Student: The target is an ASCH domain-containing protein from Verrucomicrobiota: MKESNRMSFTSDRLVAQIIEGRKRASAEWIQKQGKVDEWDSALEVGSIYTVCDSHRIPRCTIRMTSIRLCQWDNIPEWLWRGETNNSAEEFRADHVQYFNDPGDGFEFIGYEFQLVNIINTDAETAGPANIASLGG

The starting antibody Fv is: VH: QVQLQESGPGLVKPSQTLSLTCSFSGFSLDDEDNGVGWIRQPSGKGLEWLAHIRYNDRKKYNPSLKSRLTISKDTSKNQVSLKITSVTAADTAVYFCARIDMDTRALDSWGQGTLVTVSS VL: DIQMTQSTSSLSASVGDRVTITCRASQSISKNLNWYQQKPGKAVKLLIYWASSLESGVPSRFSGSGSGTDYTLTISSLQQEDFATYFCQQSYKGTFTFGQGTKLEIK

Folding the sequences together gives this model.
């Protein structure tokens, strides 16, 4: 049992999108002093994480395939496509509240991942605290 | 195909500044997939990472050498430069540059290396 | 500061042998571990990334394993062209540190 490999998303809708195979990317706000670096993420490329719902019940597992530093004024295509958006503008509209109305030059972490397994919730119980909670 | 080539002075006198240039082709530092690192190897010894610079101009330095190192890029020329100040005989080594794949975070393509000797 | 230790500096083996090279990190690096091959007069070659993923074009006789602090590179059936020095390297938190290297000599 890998208790330290648990994660969540800001809504159960995002978890459902992952399970449905539509969501393959996400974004995270790293709140720290100084400039953010992609190595500031607690997540690791190549690692498998258990995605939990808002009740902390495991729903699926994903493998991280990319962790990148992203800029608000230059949203990459892989990120807005993986967030099920149709454009960088749509991505920004969907995330402006999550990032608390960011300005140009705002930086955040973008993730790409692959669905590995869907978990039968009848076999699992609520686990320990998540190591990350992702937006978008 | 990715190619990298180091160029440097060959011979440098103690206390001078060593300047190295990595010229590369087959990738660009405008592309978020890429970074470039510098590694050195003294004769008969192991590999020592010096610094790297990424597509977004972020840099990291080997902490034991940080006060002496400066890395920079010229994206339009496909070049990365490294300067090492106040050199001594301990800085005699073969110097390599290599591409960092930002997805794997591995050094997936290396130059052949250039020998720099620090001697009076 | 993360130190990488390859406890064996030199290893002799025959063609066809199974060879294992070990690497230990001074703290957990969470599979941020790469393996490289260096031959005299040749560019250094990436073999394995993410502890166990085989780089494109690398023969399938090479494999990697490990987690936390302990990692291994395995050559399942040693070939004459595998005479080289092998380095592990960590990339955890953006610093890159190499092990001292293990020279593999063919008997």

Where is the site?

Tutor: It spans target loop residues, including Glu38, Trp39, Glu44 and Val45, and strand residues Gly46 to Ile48 and Arg63 to Leu69. Numbering is sequential along each chain; antibody residues are marked heavy or light, and unmarked ones are the target's. All structures and effects come from comparing computed interfaces, not from measurement.

Student: How should light p.Ser30Thr with p.Ser52Asp rank against the start, which has no reliable pose?

Tutor: Above it in predicted binding, making this the working design. Light Thr30 hydrogen-bonds to Glu44 and, through backbone, Ser47, while light Asp52 grazes Arg63. Either substitution may help anchor the light chain.

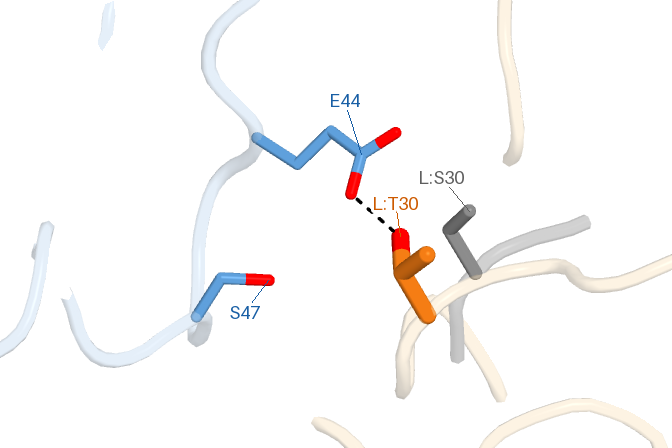
Light p.Ser30Thr near Glu44 and Ser47, with the old side chain gray, the new orange and the target blue. Here and below, any dashes link polar atoms that lie close in one sampled model; the text goes by what most predictions agree on, which may be fewer bonds.

Student: Do heavy p.Met102Leu and light p.Thr30Ser, p.Lys31Tyr and p.Asn32Leu make a better or worse binder? Heavy Met102 rests on Trp39 and Arg68, light Lys31 lies near Arg63, and light Asn32 brushes Glu44 and Val45.

Tutor: A better one, as modelled, and all are kept. Light Tyr31 lies against Gly46 and Ser47, light Leu32 meets Val45, and light Ser30 bonds to Glu44 and Ser47, though heavy Leu102 makes little contact. Removing a positive charge may help Arg63 form its new salt bridge with light Asp52.

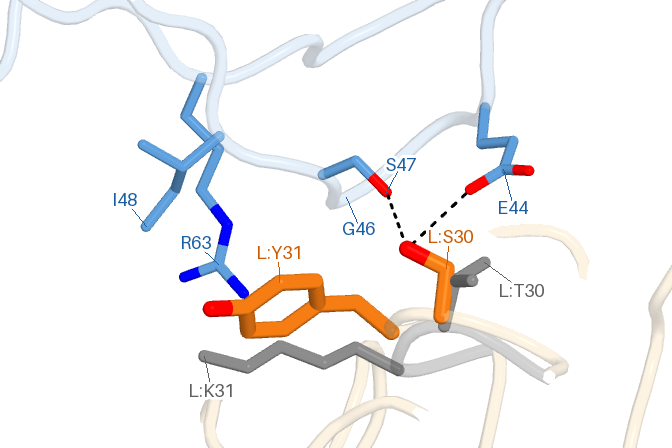
Light p.Thr30Ser and p.Lys31Tyr near Glu44, Ser47 and Arg63.

Student: Should heavy p.Glu32Asp with p.Leu102Met change binding? Heavy Glu32 has a backbone hydrogen bond with Arg68, and heavy Leu102 skims Glu38, Trp39 and Arg68.

Tutor: The predicted change is for the better, so both carry forward. Heavy Asp32 adds a salt bridge to Arg68, and heavy Met102 settles against Glu38 and Trp39. The shorter acid and unbranched methionine may simply fit better.

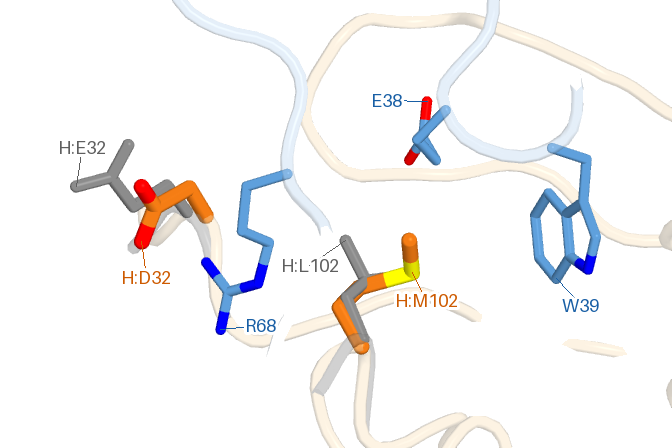
Heavy p.Leu102Met and p.Glu32Asp near Glu38, Trp39 and Arg68.

Student: Where does light p.Ser30Thr with p.Ser91Gly rank? Light Ser30 bonds to Glu44 and Ser47, and light Ser91 has a backbone bond with Trp39.

Tutor: Far below the working design in the prediction. No dependable pose emerges, so contacts cannot explain why.

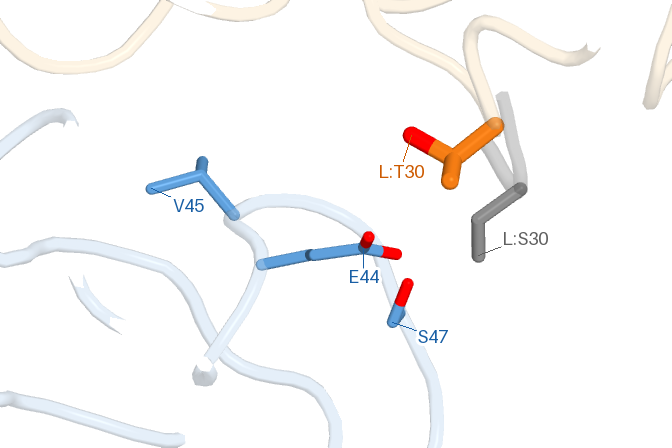
Light p.Ser30Thr near Glu44, Val45 and Ser47.

Student: Is light p.Tyr31Leu with p.Trp50Tyr better or worse? Light Tyr31 covers Gly46 to Ile48; light Trp50 covers Val45, Gly46, Arg63 and Thr65.

Tutor: A far worse binder is predicted, without a settled pose. These strands may need broad rings lying across them.

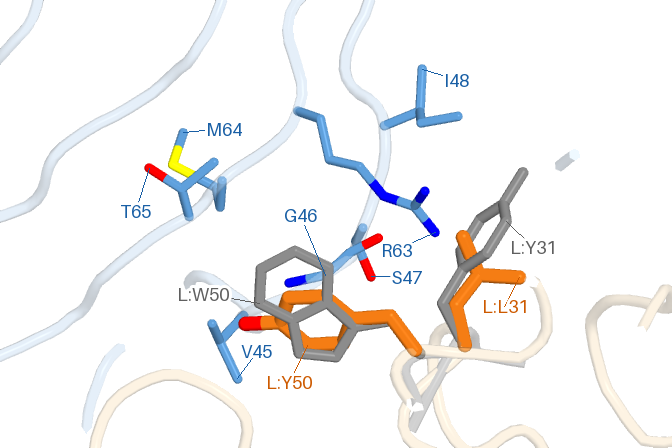
Light p.Trp50Tyr and p.Tyr31Leu overlaid on the earlier pose, near Gly46 and Arg63.

Student: Would heavy p.Asp32Glu with light p.Tyr31Lys, p.Leu32Phe and p.Glu55Gln leave binding intact? Heavy Asp32 holds Arg68, light Tyr31 and Leu32 span Glu44 to Ile48, and light Glu55 has no lasting contact.

Tutor: No, expected binding falls sharply. Heavy Glu32 reaches Trp78 but loses the salt bridge, light Phe32 keeps the leucine's contacts, and light Lys31 and Gln55 hold nothing steadily. The lost bridge and tyrosine packing are plausible causes.

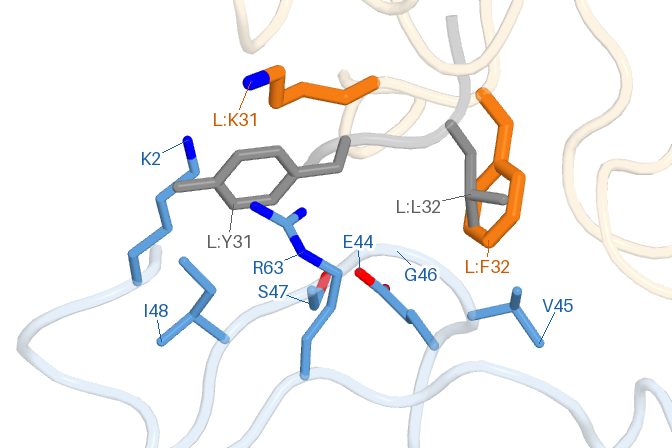
Light p.Tyr31Lys and p.Leu32Phe near Glu44 to Ile48.

Student: How does heavy p.Asp33Ser with light p.Leu32Asn and p.Ser91Gly rank? Heavy Asp33 pairs with Arg68, light Leu32 rests on Glu44 and Val45, and light Ser91 bonds with Trp39.

Tutor: Above the working design in modelled binding, and it takes over. The new residues only brush Arg68, Glu44 and Trp39 respectively, and hydrogen bonds to Glu44 disappear, so contacts don't explain the gain. Light Gly91 also appears in an earlier losing mutant, so its company seems to matter.

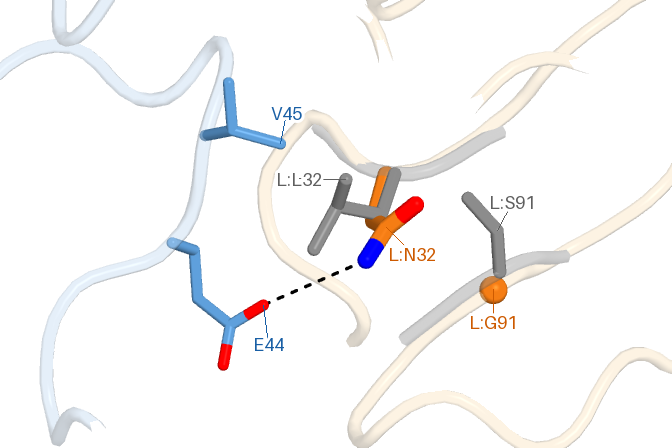
Light p.Leu32Asn and p.Ser91Gly near Glu44 and Val45.

Student: Do heavy p.Asp32Glu and light p.Tyr31Lys, p.Asp52Ser and p.Phe96Leu help or hurt? The aspartates pair with Arg68 and Arg63, the tyrosine covers Gly46 to Ile48, and the phenylalanine grazes Trp39.

Tutor: They hurt predicted binding greatly, leaving no credible pose. Disturbing both arginine pairings and the ring packing may be too much.

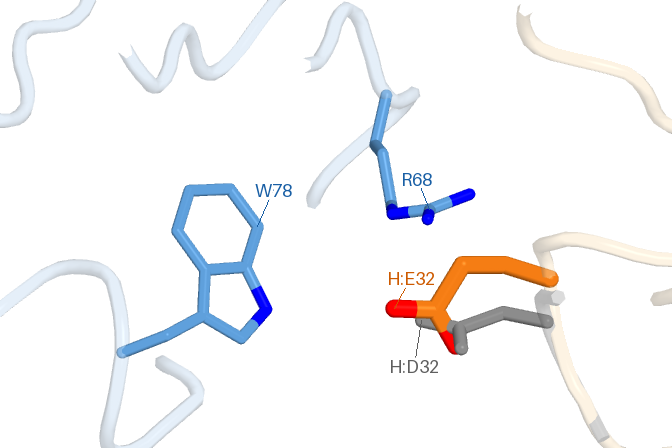
Heavy p.Asp32Glu near Arg68 and Trp78.

Student: Should binding change with heavy p.Met102Asp and p.Arg105Trp plus light p.Trp50Leu and p.Gly94Trp? Both heavy residues press on Glu38 and Trp39, light Trp50 lies on Val45 and Arg63, and light Gly94 skims Trp39.

Tutor: It is expected to worsen severely, and the pose is uncertain. An acid beside Glu38 could be repelled, and the size changes could spoil packing.

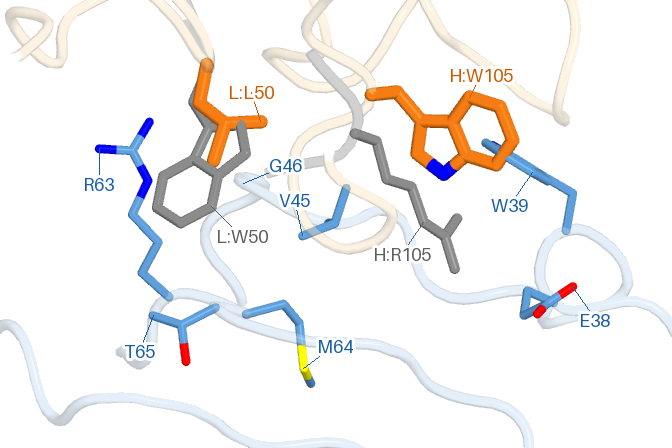
Light p.Trp50Leu and heavy p.Arg105Trp overlaid on the earlier pose, near Trp39, Val45 and Arg63.

Student: Where do light p.Tyr31Val, p.Trp50Asp and p.Gly94Lys rank together? They replace both rings over Gly46 and the glycine beside Trp39.

Tutor: Far below the working design, by prediction, with no reliable pose. Lost aromatic surface is again a likely contributor.

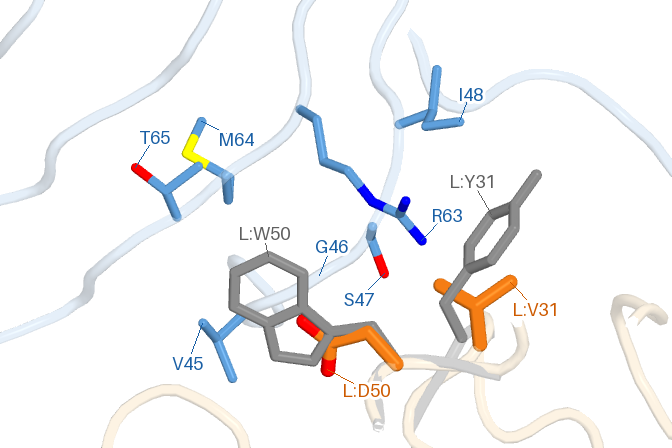
Light p.Trp50Asp and p.Tyr31Val overlaid on the earlier pose, near Gly46 and Arg63.

Student: Is heavy p.Asp103Asn with light p.Tyr31Arg, p.Tyr92Pro and p.Phe96Glu better or worse? Heavy Asp103 engages Ser66 and Arg68; the light residues touch Gly46 to Ile48, Glu44 and, faintly, Trp39, respectively.

Tutor: Much worse, as computed. Heavy Asn103 hydrogen-bonds to both partners without the salt bridge, light Pro92 makes scant contact, and light Glu96 makes none that lasts. Light Arg31 sits near Arg63, probably adding repulsion.

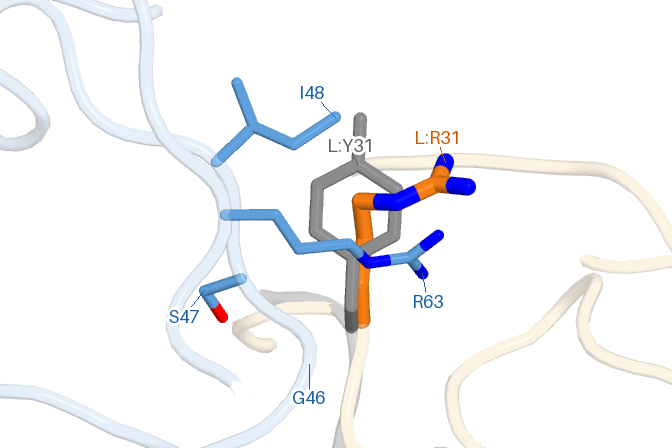
Light p.Tyr31Arg near Ser47 and Arg63.

Student: Would heavy p.Tyr55Phe with light p.Gly94Arg preserve binding? The tyrosine hydrogen-bonds to Glu38, and the glycine brushes Trp39.

Tutor: No, modelled binding drops steeply and no pose is trustworthy. The missing hydroxyl or crowding near Trp39 could be responsible.

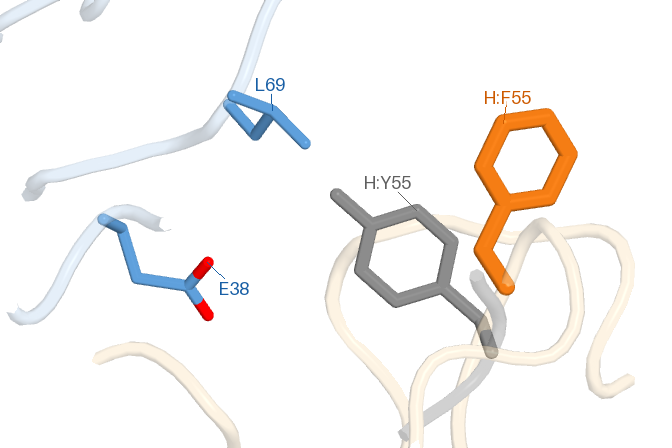
Heavy p.Tyr55Phe near Glu38 and Leu69.

Student: How do heavy p.Asn56Phe and p.Met102Glu with light p.Asp52Tyr rank? Heavy Asn56 bonds to Glu38, heavy Met102 lies against it, and light Asp52 pairs with Arg63.

Tutor: Far below the working design in predicted binding, without a clear pose. Polar partners are removed, and the new acid may repel Glu38.

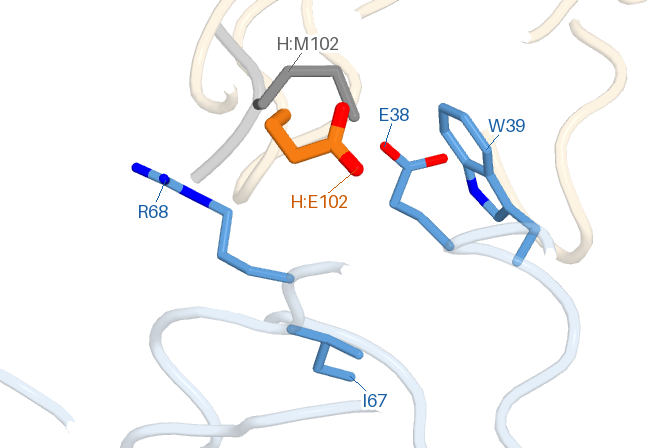
Heavy p.Met102Glu overlaid on the earlier pose, near Glu38 and Trp39.

Student: Do heavy p.Ser33Tyr and p.His52Val with light p.Tyr31Ser and p.Gly91Arg improve or weaken the binder? Heavy Ser33 grazes Arg68, heavy His52 rests on Trp39, light Gly91 skims it, and light Tyr31 covers its strand.

Tutor: They are predicted to weaken it greatly. With no firm pose, lost rings and added bulk are only possible explanations.

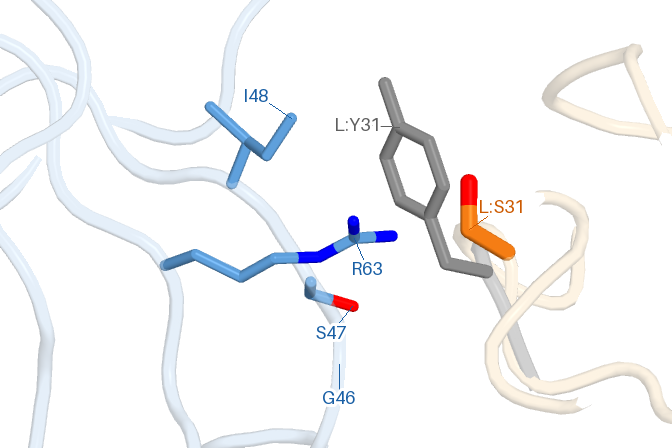
Light p.Tyr31Ser overlaid on the earlier pose, near Gly46 to Ile48.

Student: Should heavy p.Ser33Asp with light p.Tyr31Lys alter binding? That replaces the serine beside Arg68 and the ring on Gly46 to Ile48.

Tutor: Yes, for the worse, in the prediction. Heavy Asp33 regains its Arg68 salt bridge, but light Lys31 hardly reaches Gly46 and Arg63. The bridge apparently cannot make up for the lost packing.

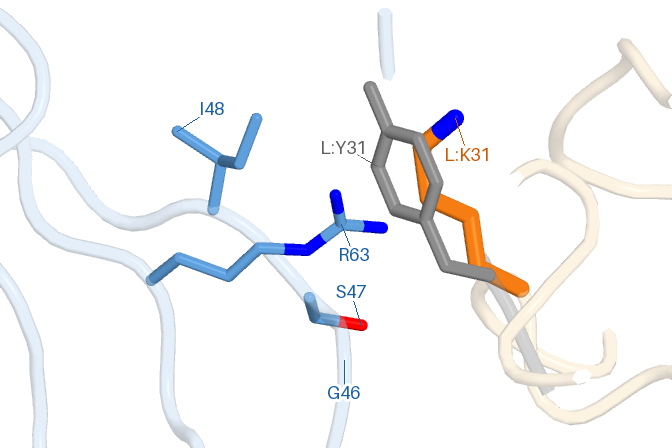
Light p.Tyr31Lys near Gly46, Ser47 and Arg63.

Student: Where does heavy p.Tyr55Met with p.Arg105Leu rank? The tyrosine bonds to Glu38, and the arginine to the backbones of Glu38 and Ile67.

Tutor: Far below the working design, as modelled, with its pose unresolved. Neither new side chain can donate those hydrogen bonds, which probably matters.

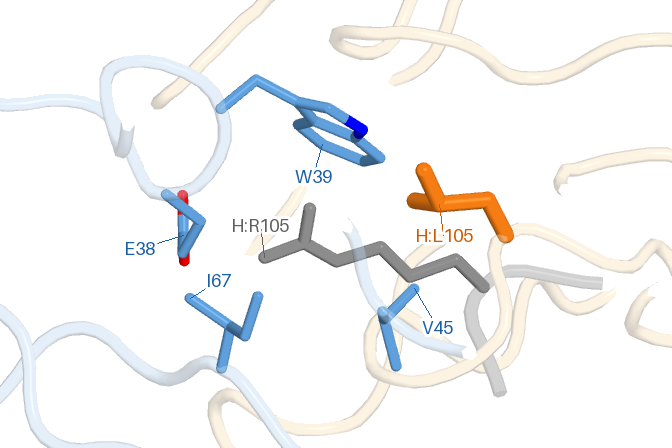
Heavy p.Arg105Leu overlaid on the earlier pose, near Glu38, Trp39 and Ile67.

Student: Which design comes out best overall?

Tutor: The seventh mutant, carrying heavy p.Glu32Asp and p.Asp33Ser and light p.Lys31Tyr, p.Ser52Asp and p.Ser91Gly relative to the start. Its interface is confidently modelled, and its predicted binding is far better than the start's: VH: QVQLQESGPGLVKPSQTLSLTCSFSGFSLDDDSNGVGWIRQPSGKGLEWLAHIRYNDRKKYNPSLKSRLTISKDTSKNQVSLKITSVTAADTAVYFCARIDMDTRALDSWGQGTLVTVSS VL: DIQMTQSTSSLSASVGDRVTITCRASQSISYNLNWYQQKPGKAVKLLIYWADSLESGVPSRFSGSGSGTDYTLTISSLQQEDFATYFCQQGYKGTFTFGQGTKLEIK

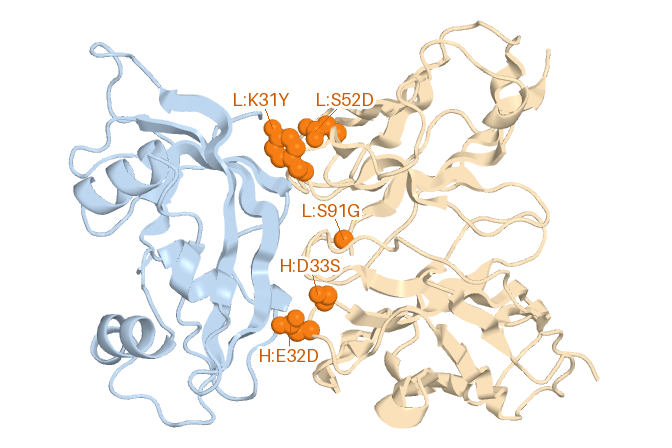
The final complex, with the target pale blue, the binder pale orange and side chains differing from the start as orange spheres.

Student: What does this target want from a binder?

Tutor: The predictions favor broad aromatics at light 31 and 50 over the strands, and aspartates facing the target's arginines: light 52 for Arg63, heavy 32 and 103 for Arg68. Around Glu38 and Trp39, they favor hydrogen-bond donors and positive charge from heavy Arg54, Tyr55, Asn56 and Arg105, with packing from heavy His52 and Met102.

They disfavor positive charge at light 31, acids at heavy 102, smaller residues at light 50 and bulk at light 94. Because every mutant combines substitutions, each of these preferences remains an inference.